User: The target is the anti-sigma factor antagonist from Terasakiella.

Target sequence: MDISVREQGDECIVYISGKISFLDHDLFKEMIENMASSKAKTCILDLFDCTQLDSAGLGFFMHAHESFKQHEIELHVRNAHDHVERLLNIARFKDFMSINQLPAEEHLKHF

Starting minibinder: SEEFLEFYDYFLSFLKRKNFNAQDIIELLDFILEDDDDESRDIDIIFAEFAVSSLKKDPEFRNRYSDKEFDKLFGELDEKLEEAREKRKSQ

Predicted structure:
């Protein structure tokens, strides 16, 4: 898993690429801690380049949800697709965070 | 390790939420146990085994179900775990 972060005003966009697995726990935990200590009001997890998520990765997303809720940071997921999108849907993660299925899906294909 | 238990606790808490019924748990665990690689498969089997064991012993979770519903839920979860273990052995 690789992470890169970009700030846009009150938003932080976290770009995640590759597979999110248990081996990535330190990197994901560091991202959550950095976000929680920031001035951000919104965290967007961009999963365009994310190919897979295991059960530990679901735990990471729940950890992010609980931490960001505590720090009043809105959590949004965008560009989830294929395996990751299906997993998040089956898990009903829309109960906890915005799963951004943008109204104009054509915008996803221009990234 | 403490990191395993921490992330495991988030996963278990997620499975125990009130609006996530037995069928939702079965569908989720069935999907995550369909891993394509050995590393993910090993992690998902471990998490699923600990989750099933923990849910069976959790009094608050147990009280949500009749004896029949409980036996059906864990009968199906145990079967899916066994299928995943067999698939693991064949690879």
């Amino acid at each position: 898993m690789d992470i890169s972060v970009r700030e846009q005003g009150d938003e932080c966009i976290v770009y995640i690429s590759g597979k999110i697995s248990f081996l990535d726990h330190d990197l994901f935990k560091e991202m959550i801690e950095n976000m929680a200590s920031s001035k951000a009001k919104t965290c967007i997890l961009d999963l365009f380049d994310c190919t897979q998520l295991d059960s530990a990765g679901l735990g990471f997303f729940m950890h992010a949800h609980e931490s960001f809720k505590q720090h009043e940071i809105e959590l949004h997921v965008r560009n989830a697709h294929d395996h990751v999108e299906r997993l998040l849907n089956i898990a009903r993660f829309k109960d906890f965070m915005s799963i951004n299925q943008l109204p104009a899906e054509e915008h996803l294909k221009h990234f | 390790s403490e990191e395993f238990l921490e992330f495991y606790d988030y996963f278990l808490s997620f499975l125990k939420r009130k609006n996530f019924n037995a069928q939702d748990i079965i569908e989720l665990l069935d999907f995550i146990l369909e891993d394509d690689d050995d590393e993910s498969r090993d992690i998902d089997i471990i998490f699923a085994e600990f989750a099933v064991s923990s849910l069976k012993k959790d009094p608050e979770f147990r009280n949500r179900y009749s004896d029949k519903e409980f036996d059906k839920l864990f009968g199906e979860l145990d079967e899916k775990l066994e299928e995943a273990r067999e698939k693991r052995k064949s690879q």

Reply: All structures and binding effects here are computed rather than measured, so they may be mistaken.

User: Do the binder swaps Ser13 to Arg and Phe14 to Leu weaken predicted binding?

Reply: Not weaker; it is predicted to be far stronger, in fact. In the first helix, Ser13 has no steady partner, whereas Arg13 forms a salt bridge with target Glu66. Leu14 keeps the hydrophobic contacts with target Met62, Phe93 and Phe96, trading Ala91 for Leu58. Either swap could explain the gain, and this design becomes the parent sequence.

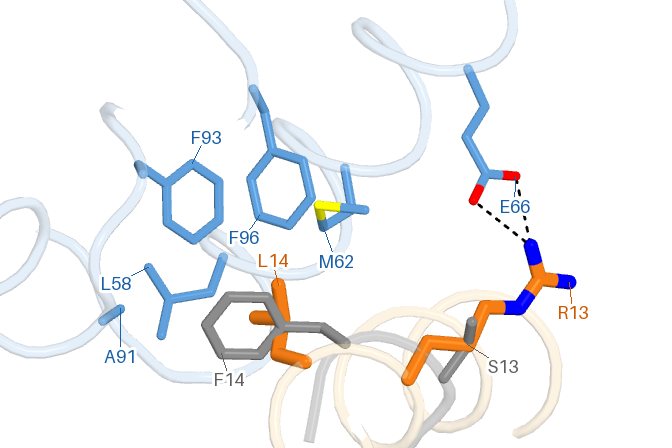
Ser13 to Arg and Phe14 to Leu, with old side chains gray, new ones orange, and target residues including Met62, Glu66 and Phe93 blue. Dashes in these pictures mark polar contacts in a single prediction; the discussion ignores those that don't recur across predictions.

User: Is the design with Tyr10 to Phe and Glu27 to Arg predicted to bind more strongly?

Reply: No, it is expected to bind about as well, so the parent sequence stays. Both rings lie against target Gly59, Met62, His63 and Glu66, suggesting the hydroxyl is dispensable. Position 27 only grazes target Ile90 with either charge.

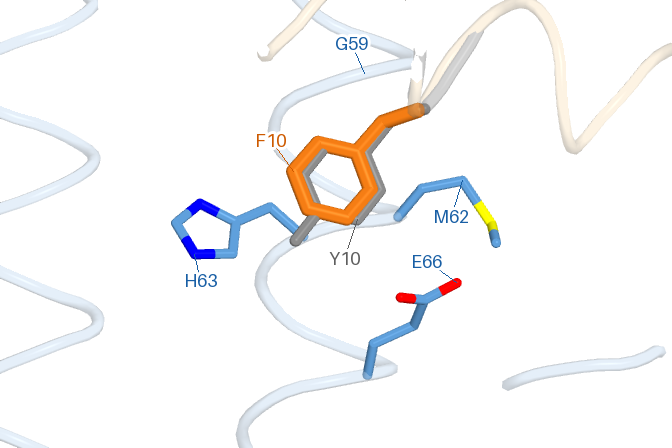
Tyr10 to Phe beside target Gly59, Met62, His63 and Glu66.

User: Is it true that Glu3 to His with Asp24 to Asn would leave predicted binding unaffected?

Reply: Yes, essentially unaffected in the predictions, and neither is kept. His3 still touches target Phe22 and His25 while removing a negative charge near target Asp26. Asn24 turns a salt bridge with target Arg92 into a hydrogen bond. These effects may be small or may cancel.

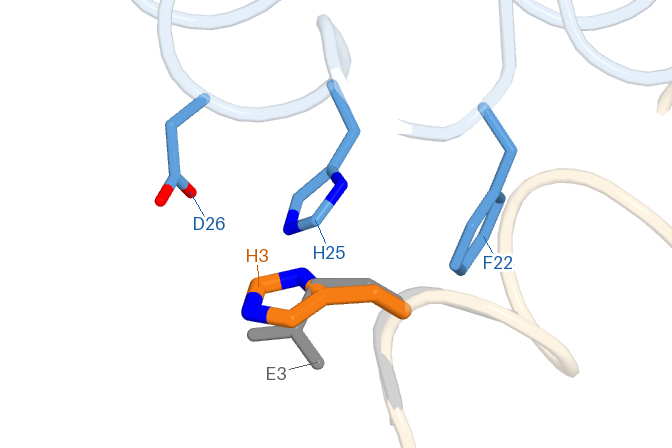
Glu3 to His beside target Phe22, His25 and Asp26.

User: Would Phe4 to Tyr and Phe7 to Lys make a weaker binder in the predictions?

Reply: Not weaker, just equivalent as modelled, so the parent sequence stands. Tyr4 preserves the contact with target Phe22. Phe7 meets target His25, Lys29, Phe60 and His63, while Lys7 meets Phe22 and His25, so a ring at 7 seems unnecessary.

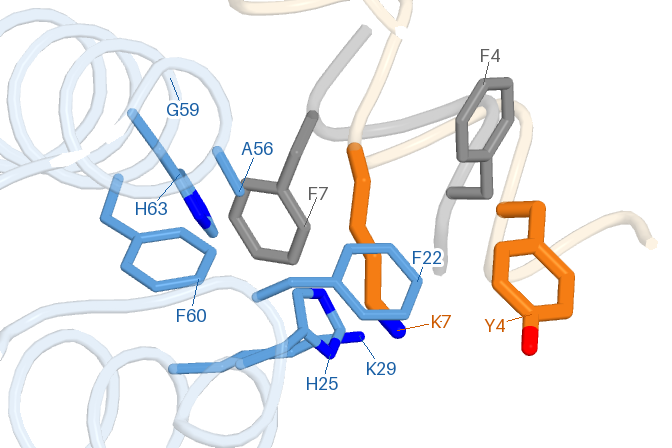
Phe4 to Tyr and Phe7 to Lys near target Phe22, His25 and Phe60.

User: Do Arg17 to Val and Phe31 to Tyr give a stronger predicted binder?

Reply: No, it is predicted to be far weaker and is dropped. Val17, in a loop, still touches target Phe96 but loses arginine's salt bridge to Asp95 and hydrogen bond to the Ala91 backbone. Tyr31 keeps its neighbours and adds a hydrogen bond to target His83. The lost arginine is a plausible cause, though the new hydroxyl could also cost something.

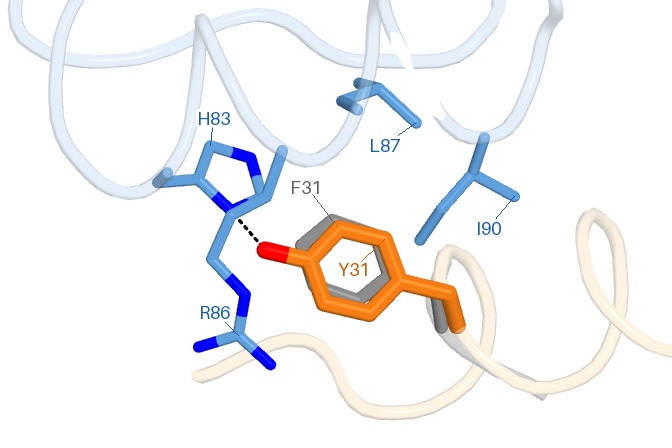
Phe31 to Tyr among target His83, Arg86, Leu87 and Ile90.

User: Would Phe4 to Leu with Leu28 to Phe leave predicted binding unchanged?

Reply: No, computed binding drops, and neither is kept. Leu4 still meets target Phe22. In the second helix, Phe28 adds target Leu58 and Leu87 to the existing Ile90 and Ala91 contacts, while binder Phe7 loses target Lys29 and His63. Extra bulk may disturb the fit, or position 4 may miss its ring.

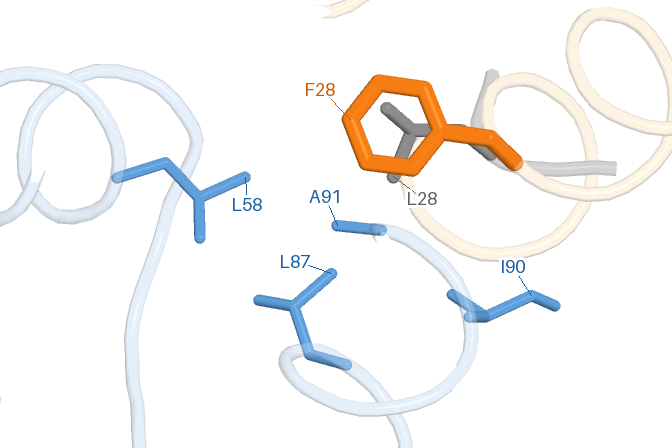
Leu28 to Phe beside target Leu58, Leu87, Ile90 and Ala91.

User: Are Arg17 to Asp and Ser40 to Asn expected to weaken binding?

Reply: Yes, predicted binding is far weaker, so the parent sequence stays. Asp17 pairs with target Arg92 but gives up Ala91, Asp95 and Phe96. In the third helix, Asn40 trades a hydrogen bond with target Gln52 for one with Asp54 and touches Phe22. The binder also shifts, perhaps because an acid suits the surroundings of target Asp95 poorly.

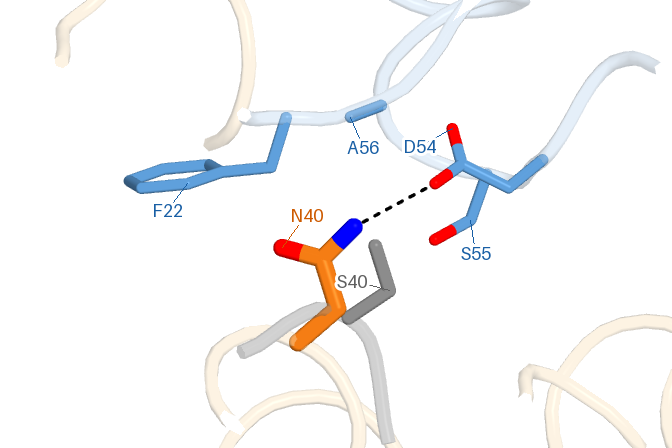
Ser40 to Asn near target Phe22 and Asp54, with the old binder laid onto the new pose.

User: Is the design with Phe7 to Val and Asp44 to Asn a stronger predicted binder?

Reply: Yes, it is modelled as stronger and becomes the parent sequence. Val7 keeps target His25 and Phe60, leaves Lys29 and His63, and gains Ala56. In the third helix, Asn44 preserves the hydrogen bonds to target Ser55. Removing a charge near target Asp54 may help, but so may valine's compact shape.

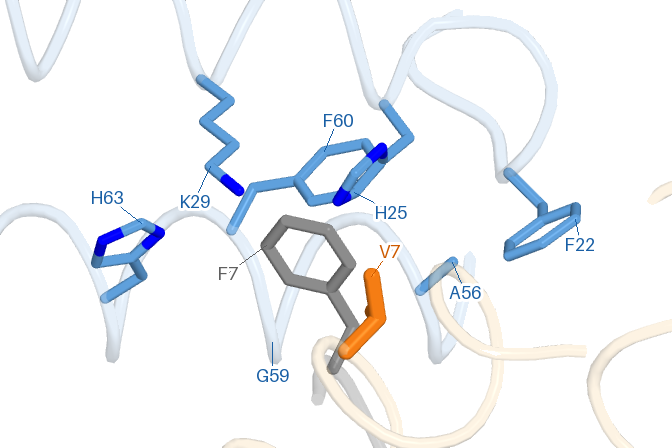
Phe7 to Val near target His25, Ala56 and Phe60.

User: Is it true that Phe11 to Thr and Asp35 to Thr would leave predicted binding unaffected?

Reply: No, binding is expected to drop, and both are set aside. Phe11 rests against target Ser55 and Leu58; Thr11 keeps Leu58 and hydrogen bonds to the target backbone at Ser55 and Gly59. Loop residue Thr35 holds target Gln52 but loses His83. The new bonds may not repay losing that partner and the ring.

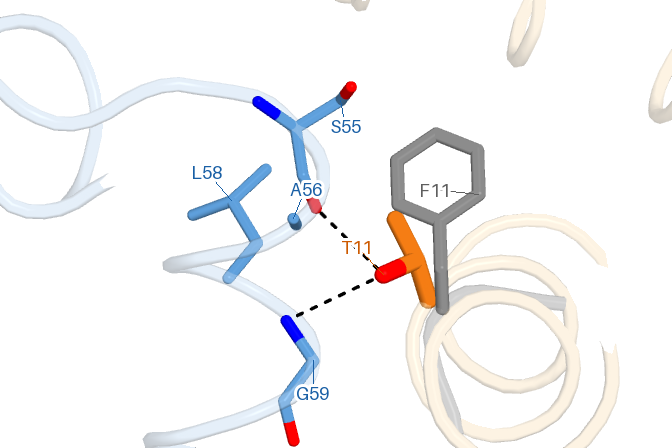
Phe11 to Thr beside target Ser55, Leu58 and Gly59.

User: Do Phe20 to Met and Asp24 to Phe weaken modelled binding?

Reply: It is predicted to be equivalent, so the parent sequence stands. Met20 keeps target Arg92 but loses Ala91, and Phe24 leans on that arginine without a salt bridge. Binder Arg17 also loses its polar links. The contacts do not explain why this costs so little.

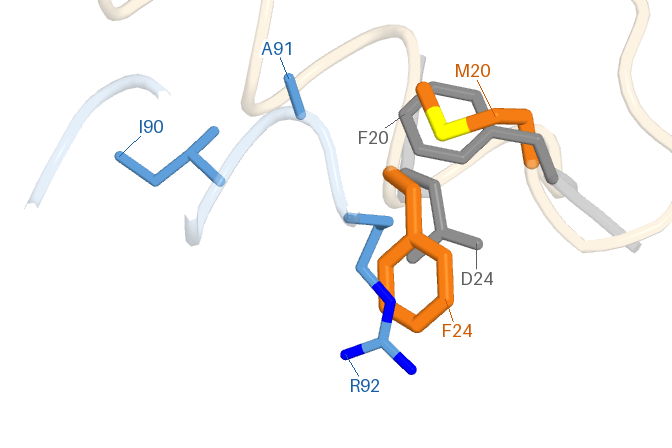
Phe20 to Met and Asp24 to Phe beside target Ile90, Ala91 and Arg92.

User: Is the design with Glu3 to Leu and Phe20 to Asp expected to be stronger?

Reply: No, it is predicted to be far weaker and is discarded. Leu3 keeps target His25 and adds Phe22. Loop residue Phe20 covers target Ala91 and Arg92, whereas Asp20 hardly reaches Arg92. Since methionine is tolerated, position 20 probably needs a sizeable nonpolar side chain.

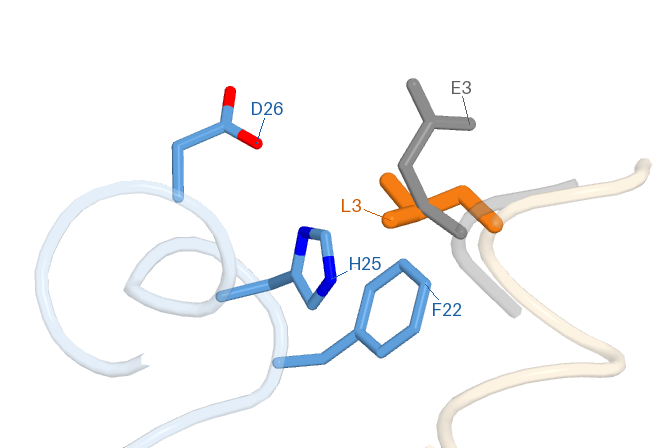
Glu3 to Leu beside target Phe22, His25 and Asp26.

User: Would Phe4 to Met with Asn19 to Gly leave predicted binding as it is?

Reply: No, computed binding falls sharply, and neither is kept. The binder shifts, with position 4 moving from target Phe22 to Phe60. Gly19 loses asparagine's hydrogen bonds to target Arg92 and Asp95 and may loosen the loop. Either swap could drive the shift.

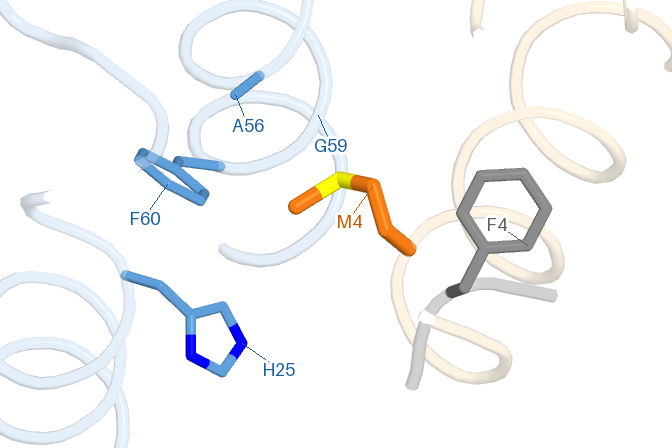
Phe4 to Met near target His25 and Phe60, with the old binder laid onto the new pose.

User: Do Leu28 to Trp and Ser40 to Asn make a weaker predicted binder?

Reply: Yes, weaker as modelled, so the parent sequence stays. Trp28 reaches target Leu58 as well as Ile90 and Ala91. Asn40 keeps the bond to target Gln52 and adds Lys19 and Asp54 as partners, while binder Asp35 loses Gln52. Crowding at either site might outweigh the added contacts.

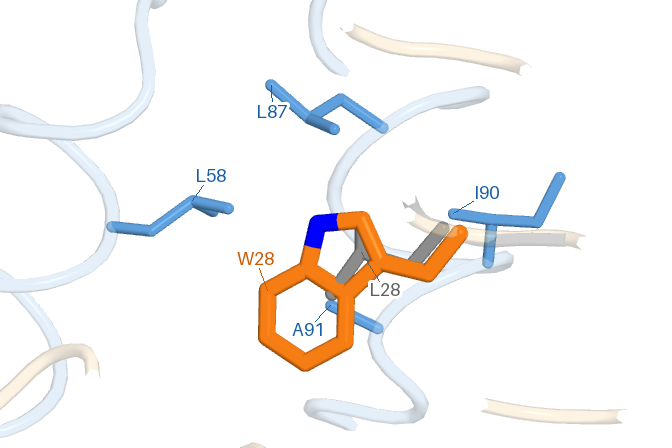
Leu28 to Trp beside target Leu58, Leu87, Ile90 and Ala91.

User: Does Leu14 to Asp with Ile32 to His strengthen predicted binding?

Reply: No, this design is predicted to be weaker and is dropped. Asp14 keeps target Met62 and Phe93 but loses Leu58 and Phe96. Ile32 only brushes the target, while His32 hydrogen bonds to its Ser55 and touches Asp54, Leu58 and Leu87. Placing a charge in the hydrophobic patch at 14 is the likelier cost.

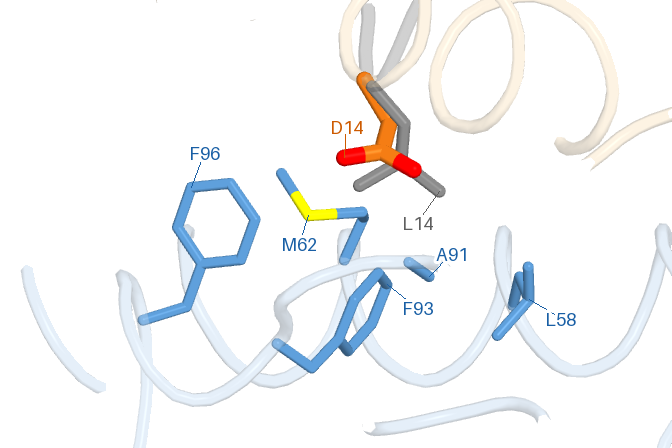
Leu14 to Asp among target Leu58, Met62, Phe93 and Phe96.

User: Is predicted binding unaffected by Glu3 to Asp and Tyr10 to Arg?

Reply: Yes, the prediction is essentially unchanged, as is the parent sequence. Asp3 still touches target His25 near the like-charged Asp26. Arg10 lies along target Gly59, Met62 and His63 and forms a salt bridge with Glu66, so its long side chain apparently substitutes for the ring.

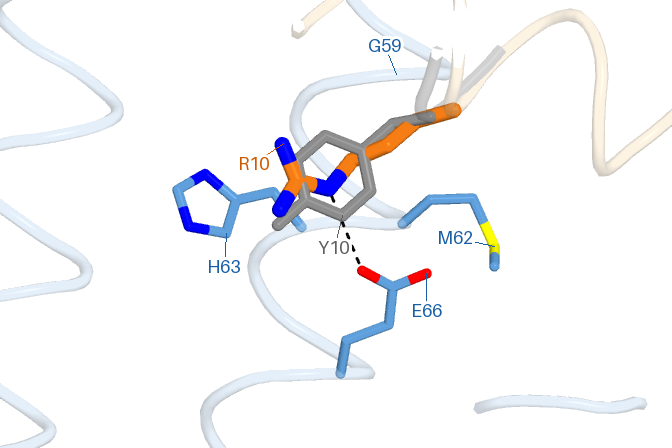
Tyr10 to Arg beside target Gly59, Met62, His63 and Glu66.

User: Would Leu28 to Gln and Ser40 to Ile weaken predicted binding?

Reply: Yes, it is predicted to be far weaker, and neither is kept. The binder cannot be placed reliably, so its new contacts are unknown. Possibly polar glutamine suits target Ile90 and Ala91 poorly, and isoleucine's side chain cannot replace serine's hydrogen bond to target Gln52.

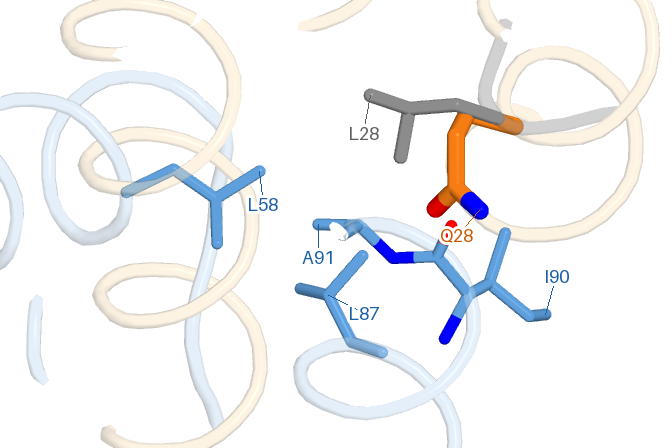
Leu28 to Gln near target Ile90 and Ala91, with the variant laid onto the earlier design's pose.

User: Is the design with Ile32 to Leu and Asp35 to Glu a stronger predicted binder?

Reply: No, it is expected to bind about as well, so the parent sequence stands. Leu32 settles against target Leu87, which isoleucine only skims, and Glu35 retains the hydrogen bonds to target Gln52 and His83. Both swaps conserve the chemistry, which probably explains the tolerance.

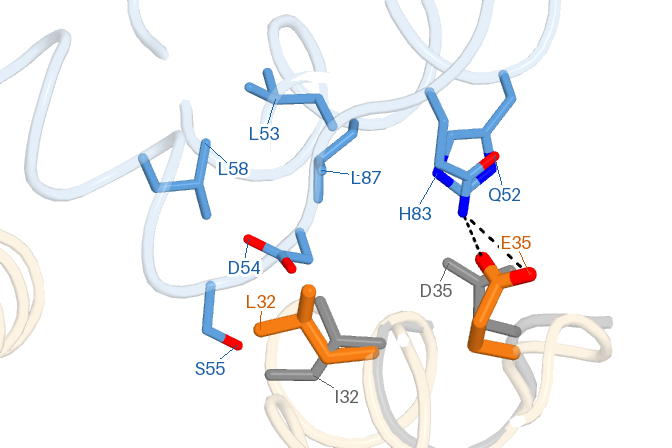
Ile32 to Leu and Asp35 to Glu near target Gln52, His83 and Leu87.

User: Which design comes out best overall?

Reply: The one carrying Ser13 to Arg, Phe14 to Leu, Phe7 to Val and Asp44 to Asn. It is predicted to bind far better than the start, with a confidently modelled interface.

Final sequence: SEEFLEVYDYFLRLLKRKNFNAQDIIELLDFILEDDDDESRDINIIFAEFAVSSLKKDPEFRNRYSDKEFDKLFGELDEKLEEAREKRKSQ

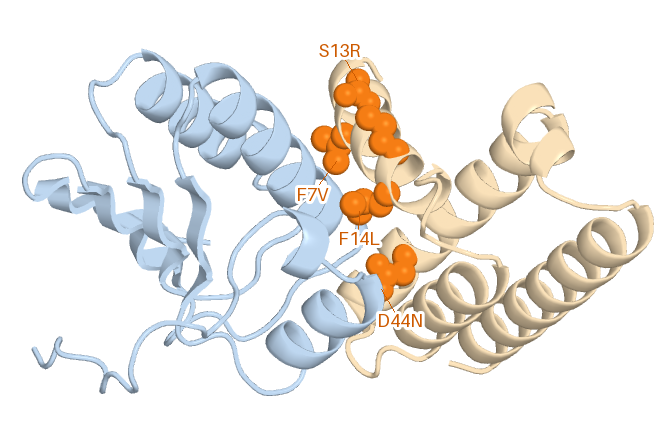
The whole final complex, with the target pale blue, the binder pale orange and side chains that differ from the start as orange spheres.

User: What does this target want from a binder?

Reply: The swaps come in pairs, so each position's preference is an inference. The predictions favor nonpolar binder side chains of fitting size: Phe11 and Leu14 over the target's Leu58, Met62 and Phe93 region, Phe20 by its Ala91, and Leu28 and Phe31 by its Ile90. An aromatic residue at binder position 4 suits target Phe22, while valine suffices at 7, and 10 accepts a ring or arginine.

Around that core, they favor binder Arg13 facing target Glu66, binder Arg17 and Asn19 bonding to target Arg92 and Asp95, and neutral binder Asn44 at target Ser55. An acid at binder position 35 and serine at 40 suit target Gln52.

They disfavor designs with aspartate at binder positions 14, 17 or 20, valine at 17, threonine at 11 and 35, glycine at 19, an aromatic or polar residue at 28, or a larger one at 40. Extra contacts alone do not ensure better predicted binding.